User: Which surface of the target does this antibody Fv cover? The target is an OmpA family protein from Burkholderia cenocepacia, possibly just one domain.

Target: MMATVGRTIAASVPGAYVQVVGYTDNVPAGAISRGNNQAPSKARAREVARIFAAAGVPMQNISATGQGDADPLADNGTAPGRSRNRRVEVTVSN

Starting design: VH: QVQLVQSGAEVKKPGSSVKVSCKASGGTLSFYPVSWVRQAPGQGLEWMGGIFPVRGTTNYAQKFQGRVTITADESTSTAYMELSSLRSEDTAVYYCARFSITIYPGDKVSGVWGQGTLVTVSS VL: AIRMTQSPSSVSASVGDRVTITCRASQGVSLFVAWYQQKPGRAPKLLISTGSILGSGVPSRFSGGGSGRGFTLTISSLQLEDFATYYCQQILRNPYTFGQGTKVEIK

Predicted complex (target, then binder):
Amino acid sequence: MMATVGRTIAASVPGAYVQVVGYTDNVPAGAISRGNNQAPSKARAREVARIFAAAGVPMQNISATGQGDADPLADNGTAPGRSRNRRVEVTVSN
Amino acid sequence: QVQLVQSGAEVKKPGSSVKVSCKASGGTLSFYPVSWVRQAPGQGLEWMGGIFPVRGTTNYAQKFQGRVTITADESTSTAYMELSSLRSEDTAVYYCARFSITIYPGDKVSGVWGQGTLVTVSS
Amino acid sequence: AIRMTQSPSSVSASVGDRVTITCRASQGVSLFVAWYQQKPGRAPKLLISTGSILGSGVPSRFSGGGSGRGFTLTISSLQLEDFATYYCQQILRNPYTFGQGTKVEIK
């Protein structure tokens, strides 16, 4: 789906800016006592950004950032909620 | 669970200005694009403009160019829409909204709307 | 500005009916259409964006279709909570115009 969206942007909205924001659940990634999910969230965003670039969106028009466990969509107290929070959000602007 | 909380209803006189705030609660708005949409009583939806904070850009509908100013305060996760030279036709509910495509799990779009702010313009 | 014209303006339907709302753009907008549901006194709710991508928490009975200039929102089996006003919006080009709305009401 994202590759098709990327090809559509590249073909239909030349010069569009694509912002990619990664998120985690509230479970700390792997690091002792750090509690910080910035690196994993940015890694998620970079992964999606590569899909858009491969689909033809110019790299200079893609921003990939991480917001860690900020902005939960769902309850971090449940496994289904944590799964929904481990996500990437994409916006397109021209 | 992110909510967008808007400032309260206002009654304004023609020729004055109004500034509506939109604050993210339970999350951040600082790096998110925010759109402003209004709805006059009994009418449909009208897009006014938006701000893209990461790029520092604003985008206004031509109808409102010169009368609308949209800003964001990253430190407080609050966006603002100011409309000047108010007329009775500007009486409406004003909404802020944040949209995105959610990729994991499953591809979904995400839309979060503020509760709306009624602005009444009357003499 | 790209005009978005919805049809019908209203539809009277029963629970269980299949309802289709059409939105037509005055210029091509590729896949860049969103659909919203609004109940009286409430903010709009995003149902579908980018032609067919479903909103988070939106029931699977809602689907979007079309590209270019013609778009549809389909409710496969209407439920009591689906009686509302529906809007399309093109999201390609400033100003990001909405359709005039379609009211779905109980027969």
């Amino acid at each position: 789906m994202m590759a098709t969206v990327g090809r559509t942007i590249a073909a239909s909205v030349p010069g569009a800016y694509v912002q990619v924001v990664g998120y985690t659940d509230n479970v700390p990634a792997g690091a002792i006592s750090r509690g910080n999910n910035q690196a994993p969230s940015k890694a998620r965003a970079r992964e999606v950004a590569r899909i858009f670039a491969a689909a033809g969106v110019p790299m200079q028009n893609i921003s990939a950032t991480g917001q860690g466990d900020a902005d939960p969509l769902a309850d971090n107290g449940t496994a289904p909620g944590r799964s929904r929070n481990r996500r990437v959000e994409v916006t397109v602007s021209n | 669970q992110v909510q967008l909380v808007q400032s309260g209803a206002e009654v304004k006189k023609p020729g004055s200005s109004v500034k509506v705030s939109c604050k993210a609660s339970g999350g951040t708005l600082s790096f998110y694009p925010v759109s402003w949409v209004r709805q006059a009583p009994g009418q449909g939806l009208e897009w006014m403009g938006g701000i893209f904070p990461v790029r520092g850009t604003t985008n206004y509908a031509q109808k409102f160019q010169g009368r609308v100013t949209i800003t964001a305060d990253e430190s407080t996760s609050t966006a603002y829409m100011e409309l000047s030279s108010l007329r009775s036709e500007d009486t409406a509910v004003y909404y802020c909204a944040r949209f995105s495509i959610t990729i994991y799990p499953g591809d979904k779009v995400s839309g979060v709307w503020g509760q709306g702010t009624l602005v009444t313009v009357s003499s | 500005a790209i005009r978005m014209t919805q049809s019908p303006s209203s539809v009277s339907a029963s629970v269980g009916d299949r309802v289709t709302i059409t939105c037509r753009a005055s210029q091509g907008v590729s896949l860049f259409v969103a659909w919203y549901q609004q109940k009286p006194g409430r903010a709009p709710k995003l149902l579908i964006s980018t032609g067919s991508i479903l909103g988070s928490g939106v029931p699977s009975r809602f689907s979007g279709g079309g590209s270019g200039r013609g778009f549809t929102l389909t409710i496969s089996s209407l439920q009591l909570e689906d009686f509302a006003t529906y809007y399309c919006q093109q999201i390609l080009r400033n100003p990001y115009t909405f359709g005039q709305g379609t009211k779905v009401e109980i027969k």

Model: The heavy chain lies across the target's strands, from Y17 to Y23 and R87 to S93, while the light chain meets the helix around T8 and S12. Numbering is sequential along each chain, not an antibody scheme. All structures and binding outcomes here are computed, not measured.

User: Heavy-chain P33, in CDR-H1, rests on target T91. What would you expect from P33N?

Model: Probably stronger binding, so it enters the working design. Asparagine keeps the T91 contact and hydrogen-bonds to the target's V92 backbone. A small polar residue may suit this strand better than rigid proline.

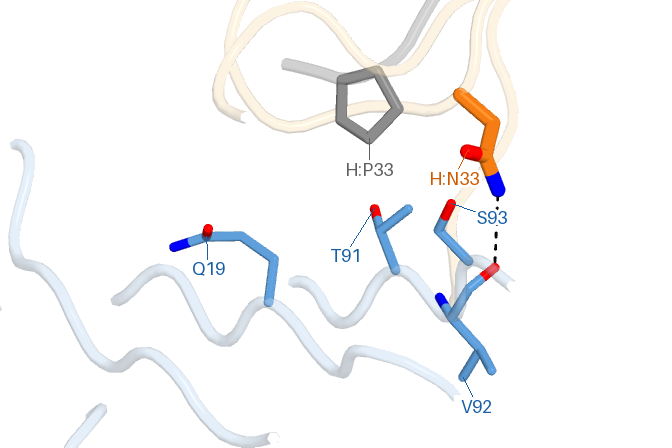
Heavy-chain P33N near target T91 and V92, with the old side chain gray, the new one orange and target residues blue. Only one of the repeated predictions is pictured each time, with dashes for its possible hydrogen bonds; only those that persist from model to model count as bonds in the text.

User: Heavy-chain G26 grazes target D71 and P72. Does G26S compromise recognition?

Model: No, predicted recognition is about the same, and glycine stays. Serine only brushes D71, probably too peripheral to matter.

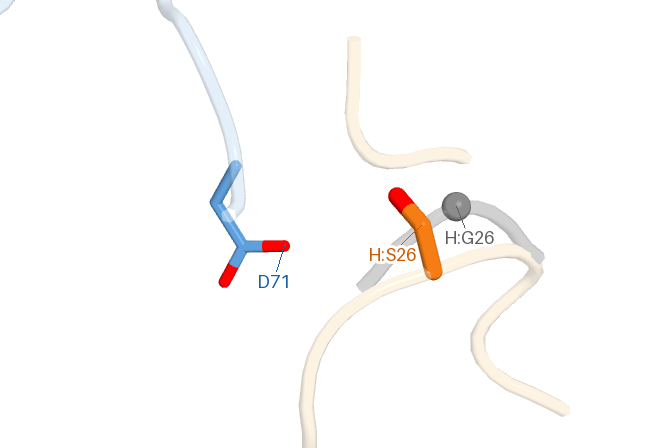
Heavy-chain G26S near target D71, with the old binder laid onto the new pose.

User: Heavy-chain R55, in CDR-H2, lies against target Y17. Would R55M destabilise the complex?

Model: Yes, likely, so arginine stays. Methionine still touches Y17, suggesting that arginine's charged tip, which can interact favorably with aromatic rings, adds something beyond packing.

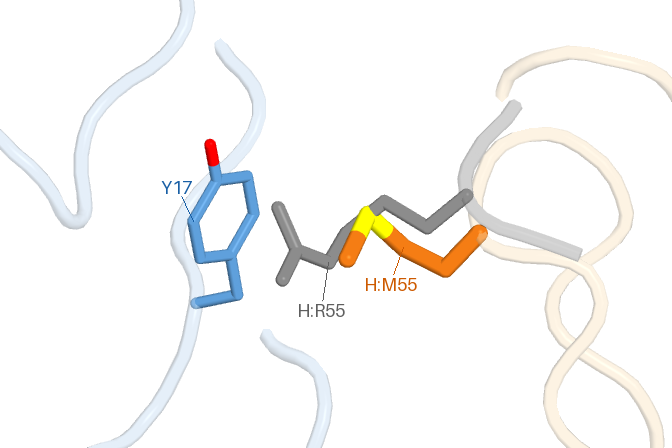
Heavy-chain R55M beside target Y17.

User: Heavy-chain R98, in CDR-H3, forms a salt bridge with target D71. R98Y: keep or toss?

Model: Toss; predicted binding is far worse. No reliable pose emerges, so the cause is uncertain, but tyrosine cannot replace the charge pairing and may disturb the loop's base.

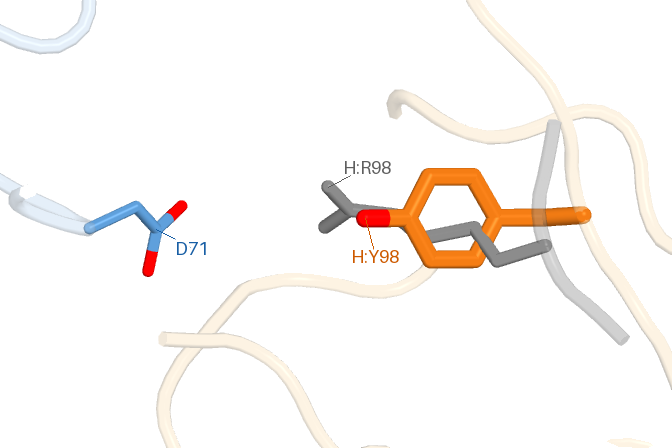
Heavy-chain R98Y with target D71.

User: Light-chain S56, in CDR-L2, just reaches target R84. What should I expect from S56Y?

Model: Stronger binding, probably, and the working design takes it. Tyrosine lies against target L73 and R84, plausibly covering surface that serine is too short to bury.

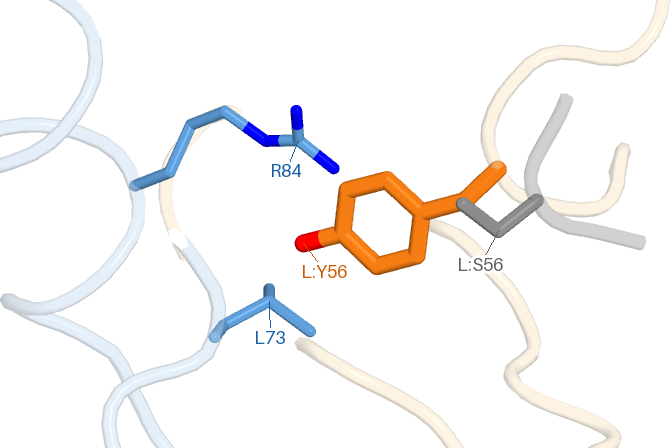
Light-chain S56Y beside target L73 and R84.

User: Heavy-chain T28 skims target D71. Does T28E hurt recognition?

Model: No, it is predicted to change little, and threonine stays. Glutamate hydrogen-bonds to target Y23 and, through its backbone, to D71. The cost of removing water from polar groups may cancel those gains.

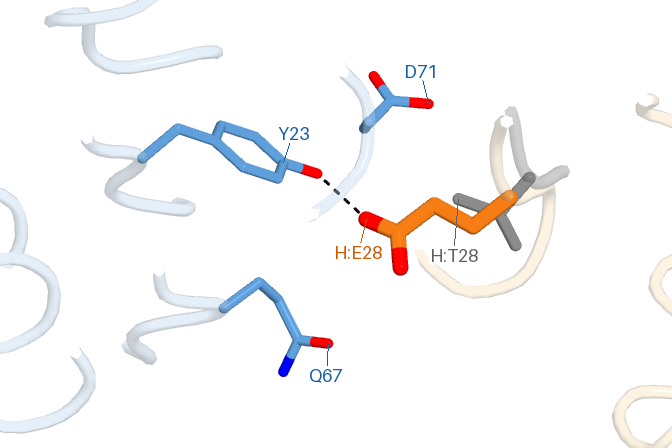
Heavy-chain T28E near target Y23, Q67 and D71.

User: Light-chain L92, in CDR-L3, touches target S12, and its backbone bonds to target N94. Would L92Y destabilise the complex?

Model: Yes, it likely does, so leucine remains. Tyrosine touches S12 and bonds to its backbone, but the N94 bond disappears and heavy-chain I103 loses target V48 and V88. The larger ring may shift the fit.

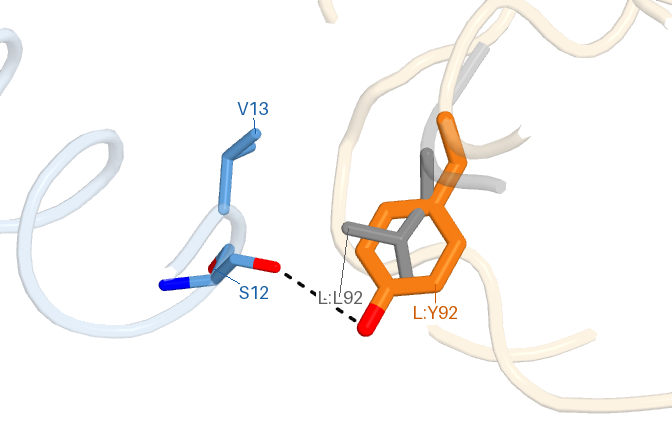
Light-chain L92Y beside target S12 and V13.

User: Heavy-chain F31 covers target Q19, V21, T65 and Q67, with a backbone bond to T91. Keep or toss F31P?

Model: Toss; modelled binding falls sharply. There is no trustworthy pose to inspect, but proline removes the aromatic ring and constrains the backbone, either of which could matter.

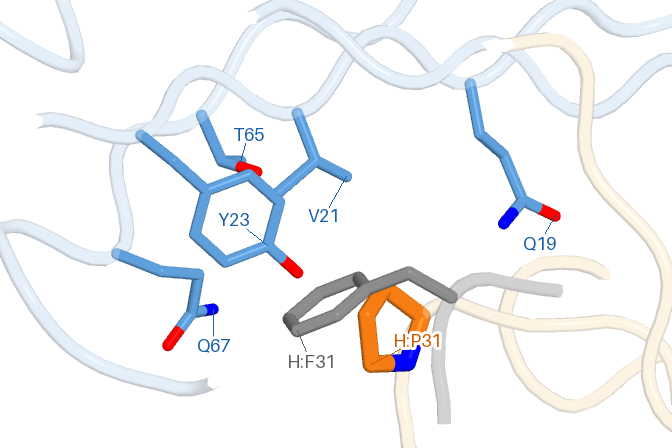
Heavy-chain F31P with target Q19, V21, Y23, T65 and Q67.

User: Heavy-chain I103 nestles among target M2, V48, V88 and V90, pairing backbones with V88. What about I103L?

Model: Expect roughly unchanged binding; isoleucine stays. Leucine retains M2, V90 and the backbone pairing, which may be enough in this hydrophobic pocket.

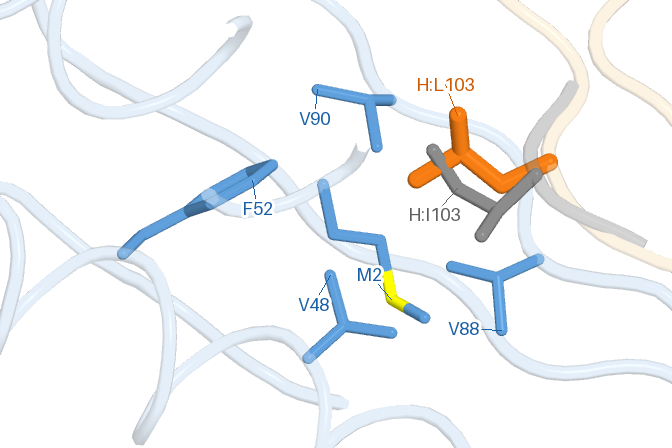
Heavy-chain I103L among target M2, V48, F52, V88 and V90.

User: Back at heavy-chain F31, over target Q19, V21, T65 and Q67, does F31I compromise recognition?

Model: Yes, severely in the prediction, so it is dropped. Isoleucine touches V21 and Q67, but its backbone bonds to Q19 instead of T91, and heavy-chain N33 loses target V92. Hydrophobicity alone apparently cannot replace the flat ring.

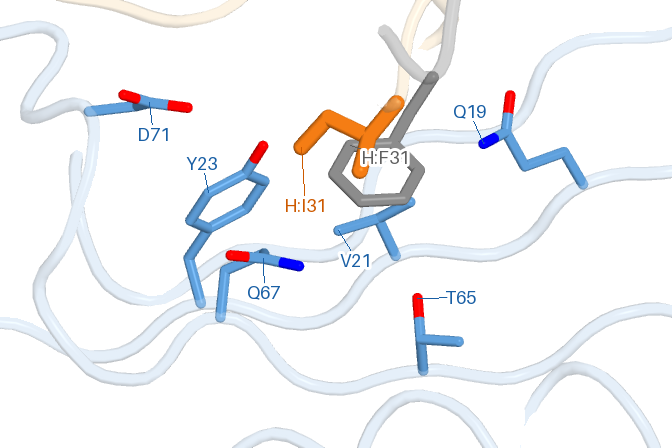
Heavy-chain F31I near target Q19, V21, T65 and Q67.

User: Heavy-chain N33 touches target T91 and bonds to the V92 backbone. Would N33T destabilise the complex?

Model: No, the complex is likely stabilised, and threonine replaces asparagine in the working design. It packs against T91 and S93, while heavy-chain Y32 and R98 gain polar contacts with target E89. The V92 bond is lost, so compact fit may matter more than that bond.

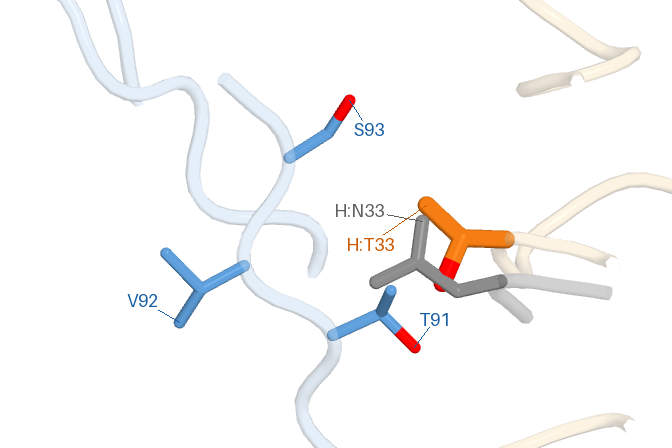
Heavy-chain N33T beside target T91, V92 and S93.

User: Light-chain N94 has no consistent target contact. N94Q: keep or toss?

Model: Toss; predicted binding worsens. Glutamine grazes the target's own N94, while light-chain F32 and T50 lose target I9 and V5, respectively. The local contacts do not explain this.

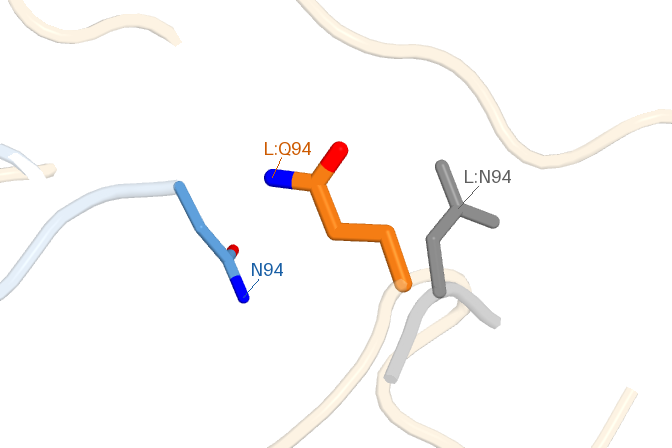
Light-chain N94Q near target N94.

User: Heavy-chain F52, in CDR-H2, spans target Y17, Q19 and S93. What would F52S do?

Model: Expect weaker binding, so phenylalanine stays. Serine hardly reaches S93, and heavy-chain T33 loses target T91 and S93. The ring probably both covers the strands and supports its neighbor.

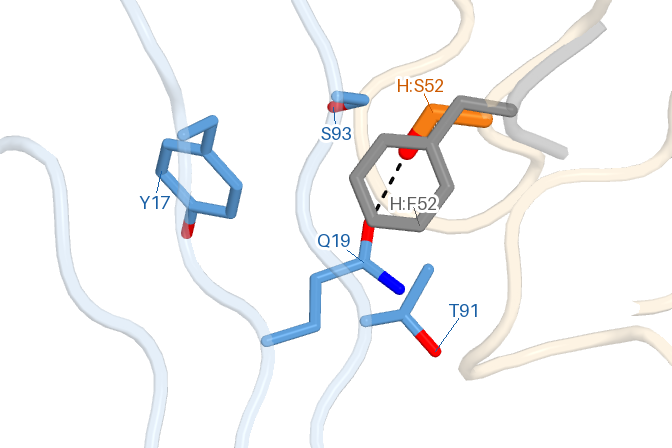
Heavy-chain F52S near target Y17, Q19, T91 and S93.

User: Heavy-chain F31 still covers target Q19, V21, T65 and Q67. Does F31S impair recognition?

Model: Yes, predicted recognition suffers, and the edit is discarded. Serine touches V21 and bonds to target Y23, but gives up the remaining packing. It costs less than proline or isoleucine, perhaps because it lets the loop settle into other hydrogen bonds.

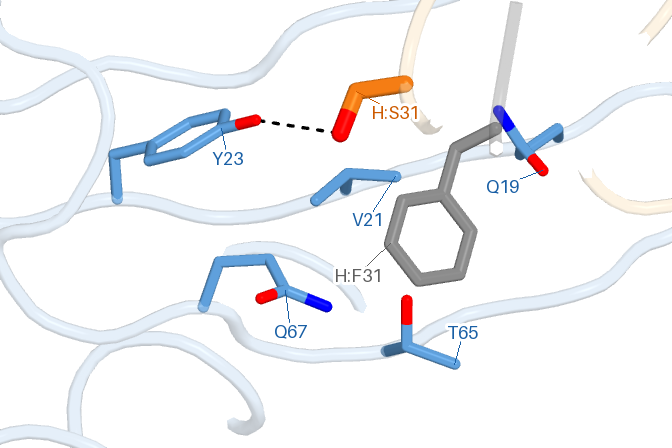
Heavy-chain F31S near target Q19, V21 and Y23.

User: Heavy-chain R55 now both packs against and hydrogen-bonds to target Y17. Would R55S destabilise the complex?

Model: Yes, likely by a large margin, so arginine remains. Serine makes no lasting target contact. Alongside methionine's smaller loss, this suggests that both reach and the charged tip count.

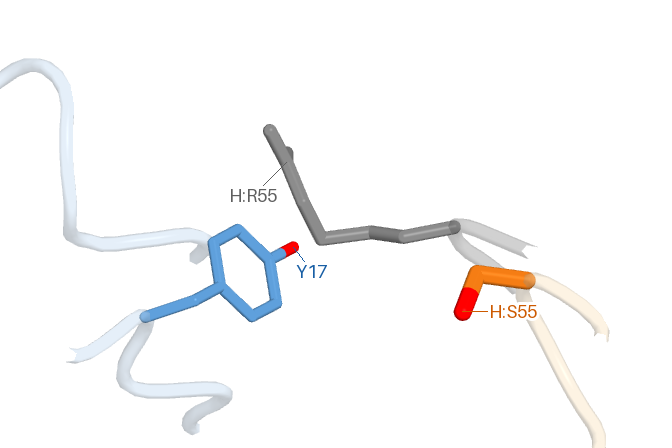
Heavy-chain R55S near target Y17.

User: Heavy-chain T28 still only brushes target D71. Keep or toss T28N?

Model: Either; predicted binding is about level, and threonine stays. Asparagine bonds to target Y23 and D71. As with glutamate, these bonds may merely replace bonds to water.

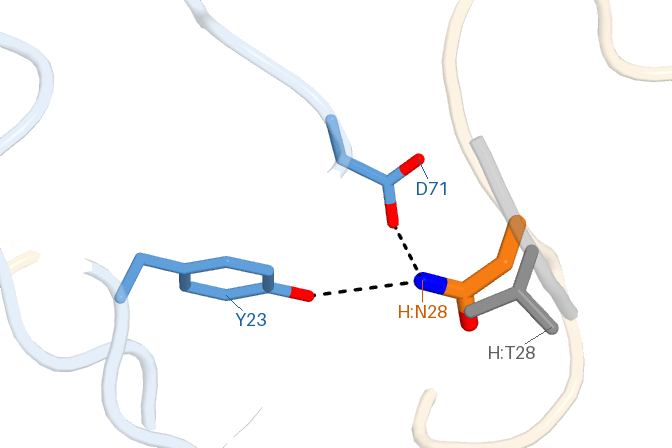
Heavy-chain T28N beside target Y23 and D71.

User: With heavy-chain F52 lying over target Y17, Q19 and S93, what would you expect from F52H?

Model: Likely weaker binding, so it is not adopted. Histidine touches Q19 and S93 and bonds to Q19 and T91, but loses Y17, as serine does. Broad nonpolar coverage seems worth more here than hydrogen bonds.

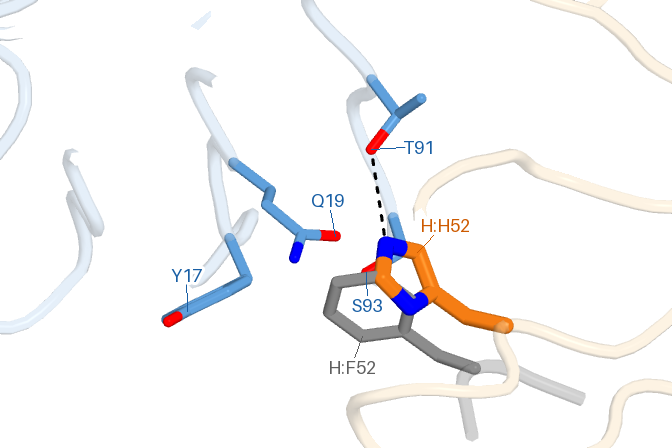
Heavy-chain F52H near target Y17, Q19, T91 and S93.

User: Heavy-chain T102, in CDR-H3, leans on target R87. Does T102I compromise recognition?

Model: No, predicted recognition improves, and the edit joins the working design. Isoleucine contacts target L73, R87 and E89, probably burying the leucine and the carbon stems of the charged residues.

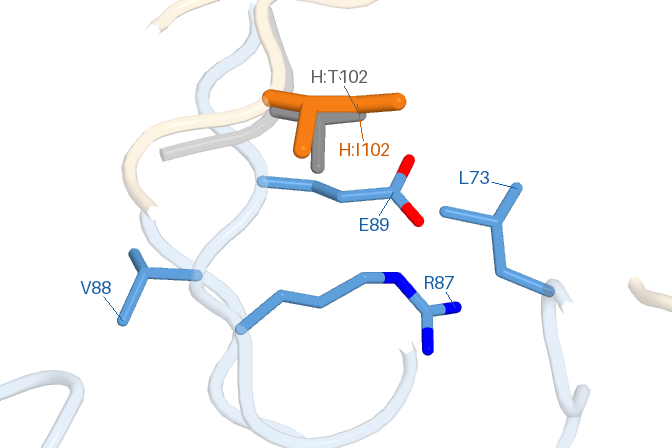
Heavy-chain T102I near target L73, R87, V88 and E89.

User: Which design comes out best overall?

Model: The one with heavy-chain P33T+T102I and light-chain S56Y. It is predicted to bind far better than the start, with a confidently modelled interface.

Final design: VH: QVQLVQSGAEVKKPGSSVKVSCKASGGTLSFYTVSWVRQAPGQGLEWMGGIFPVRGTTNYAQKFQGRVTITADESTSTAYMELSSLRSEDTAVYYCARFSIIIYPGDKVSGVWGQGTLVTVSS VL: AIRMTQSPSSVSASVGDRVTITCRASQGVSLFVAWYQQKPGRAPKLLISTGSILGYGVPSRFSGGGSGRGFTLTISSLQLEDFATYYCQQILRNPYTFGQGTKVEIK

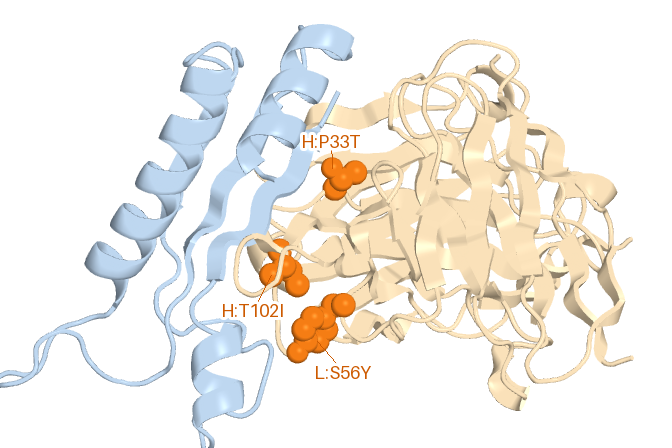
The final complex, with the target pale blue, the binder pale orange and side chains that differ from the start as orange spheres.

User: What does this target want from a binder?

Model: The predictions favor rings on its strands: heavy-chain F31 over target Q19, V21, T65 and Q67, and heavy-chain F52 over target Y17, Q19 and S93. They prefer compact threonine at heavy-chain 33 and arginine at heavy-chain 55, against target Y17. Heavy-chain R98 is better kept than changed to tyrosine, although its salt bridges are not a steady feature of the final model.

Heavy-chain I101 and I103 pair backbones with target V90 and V88, with isoleucine or leucine at 103 filling the hydrophobic pocket. Around target L73, the predictions favor more packing, from heavy-chain I102 and light-chain Y56.

They argue against replacing those phenylalanines, shortening or neutralising heavy-chain R55, and enlarging light-chain L92 or N94. Extra hydrogen bonds from heavy-chain 28 bring no predicted gain; close packing appears to be the better route on this surface.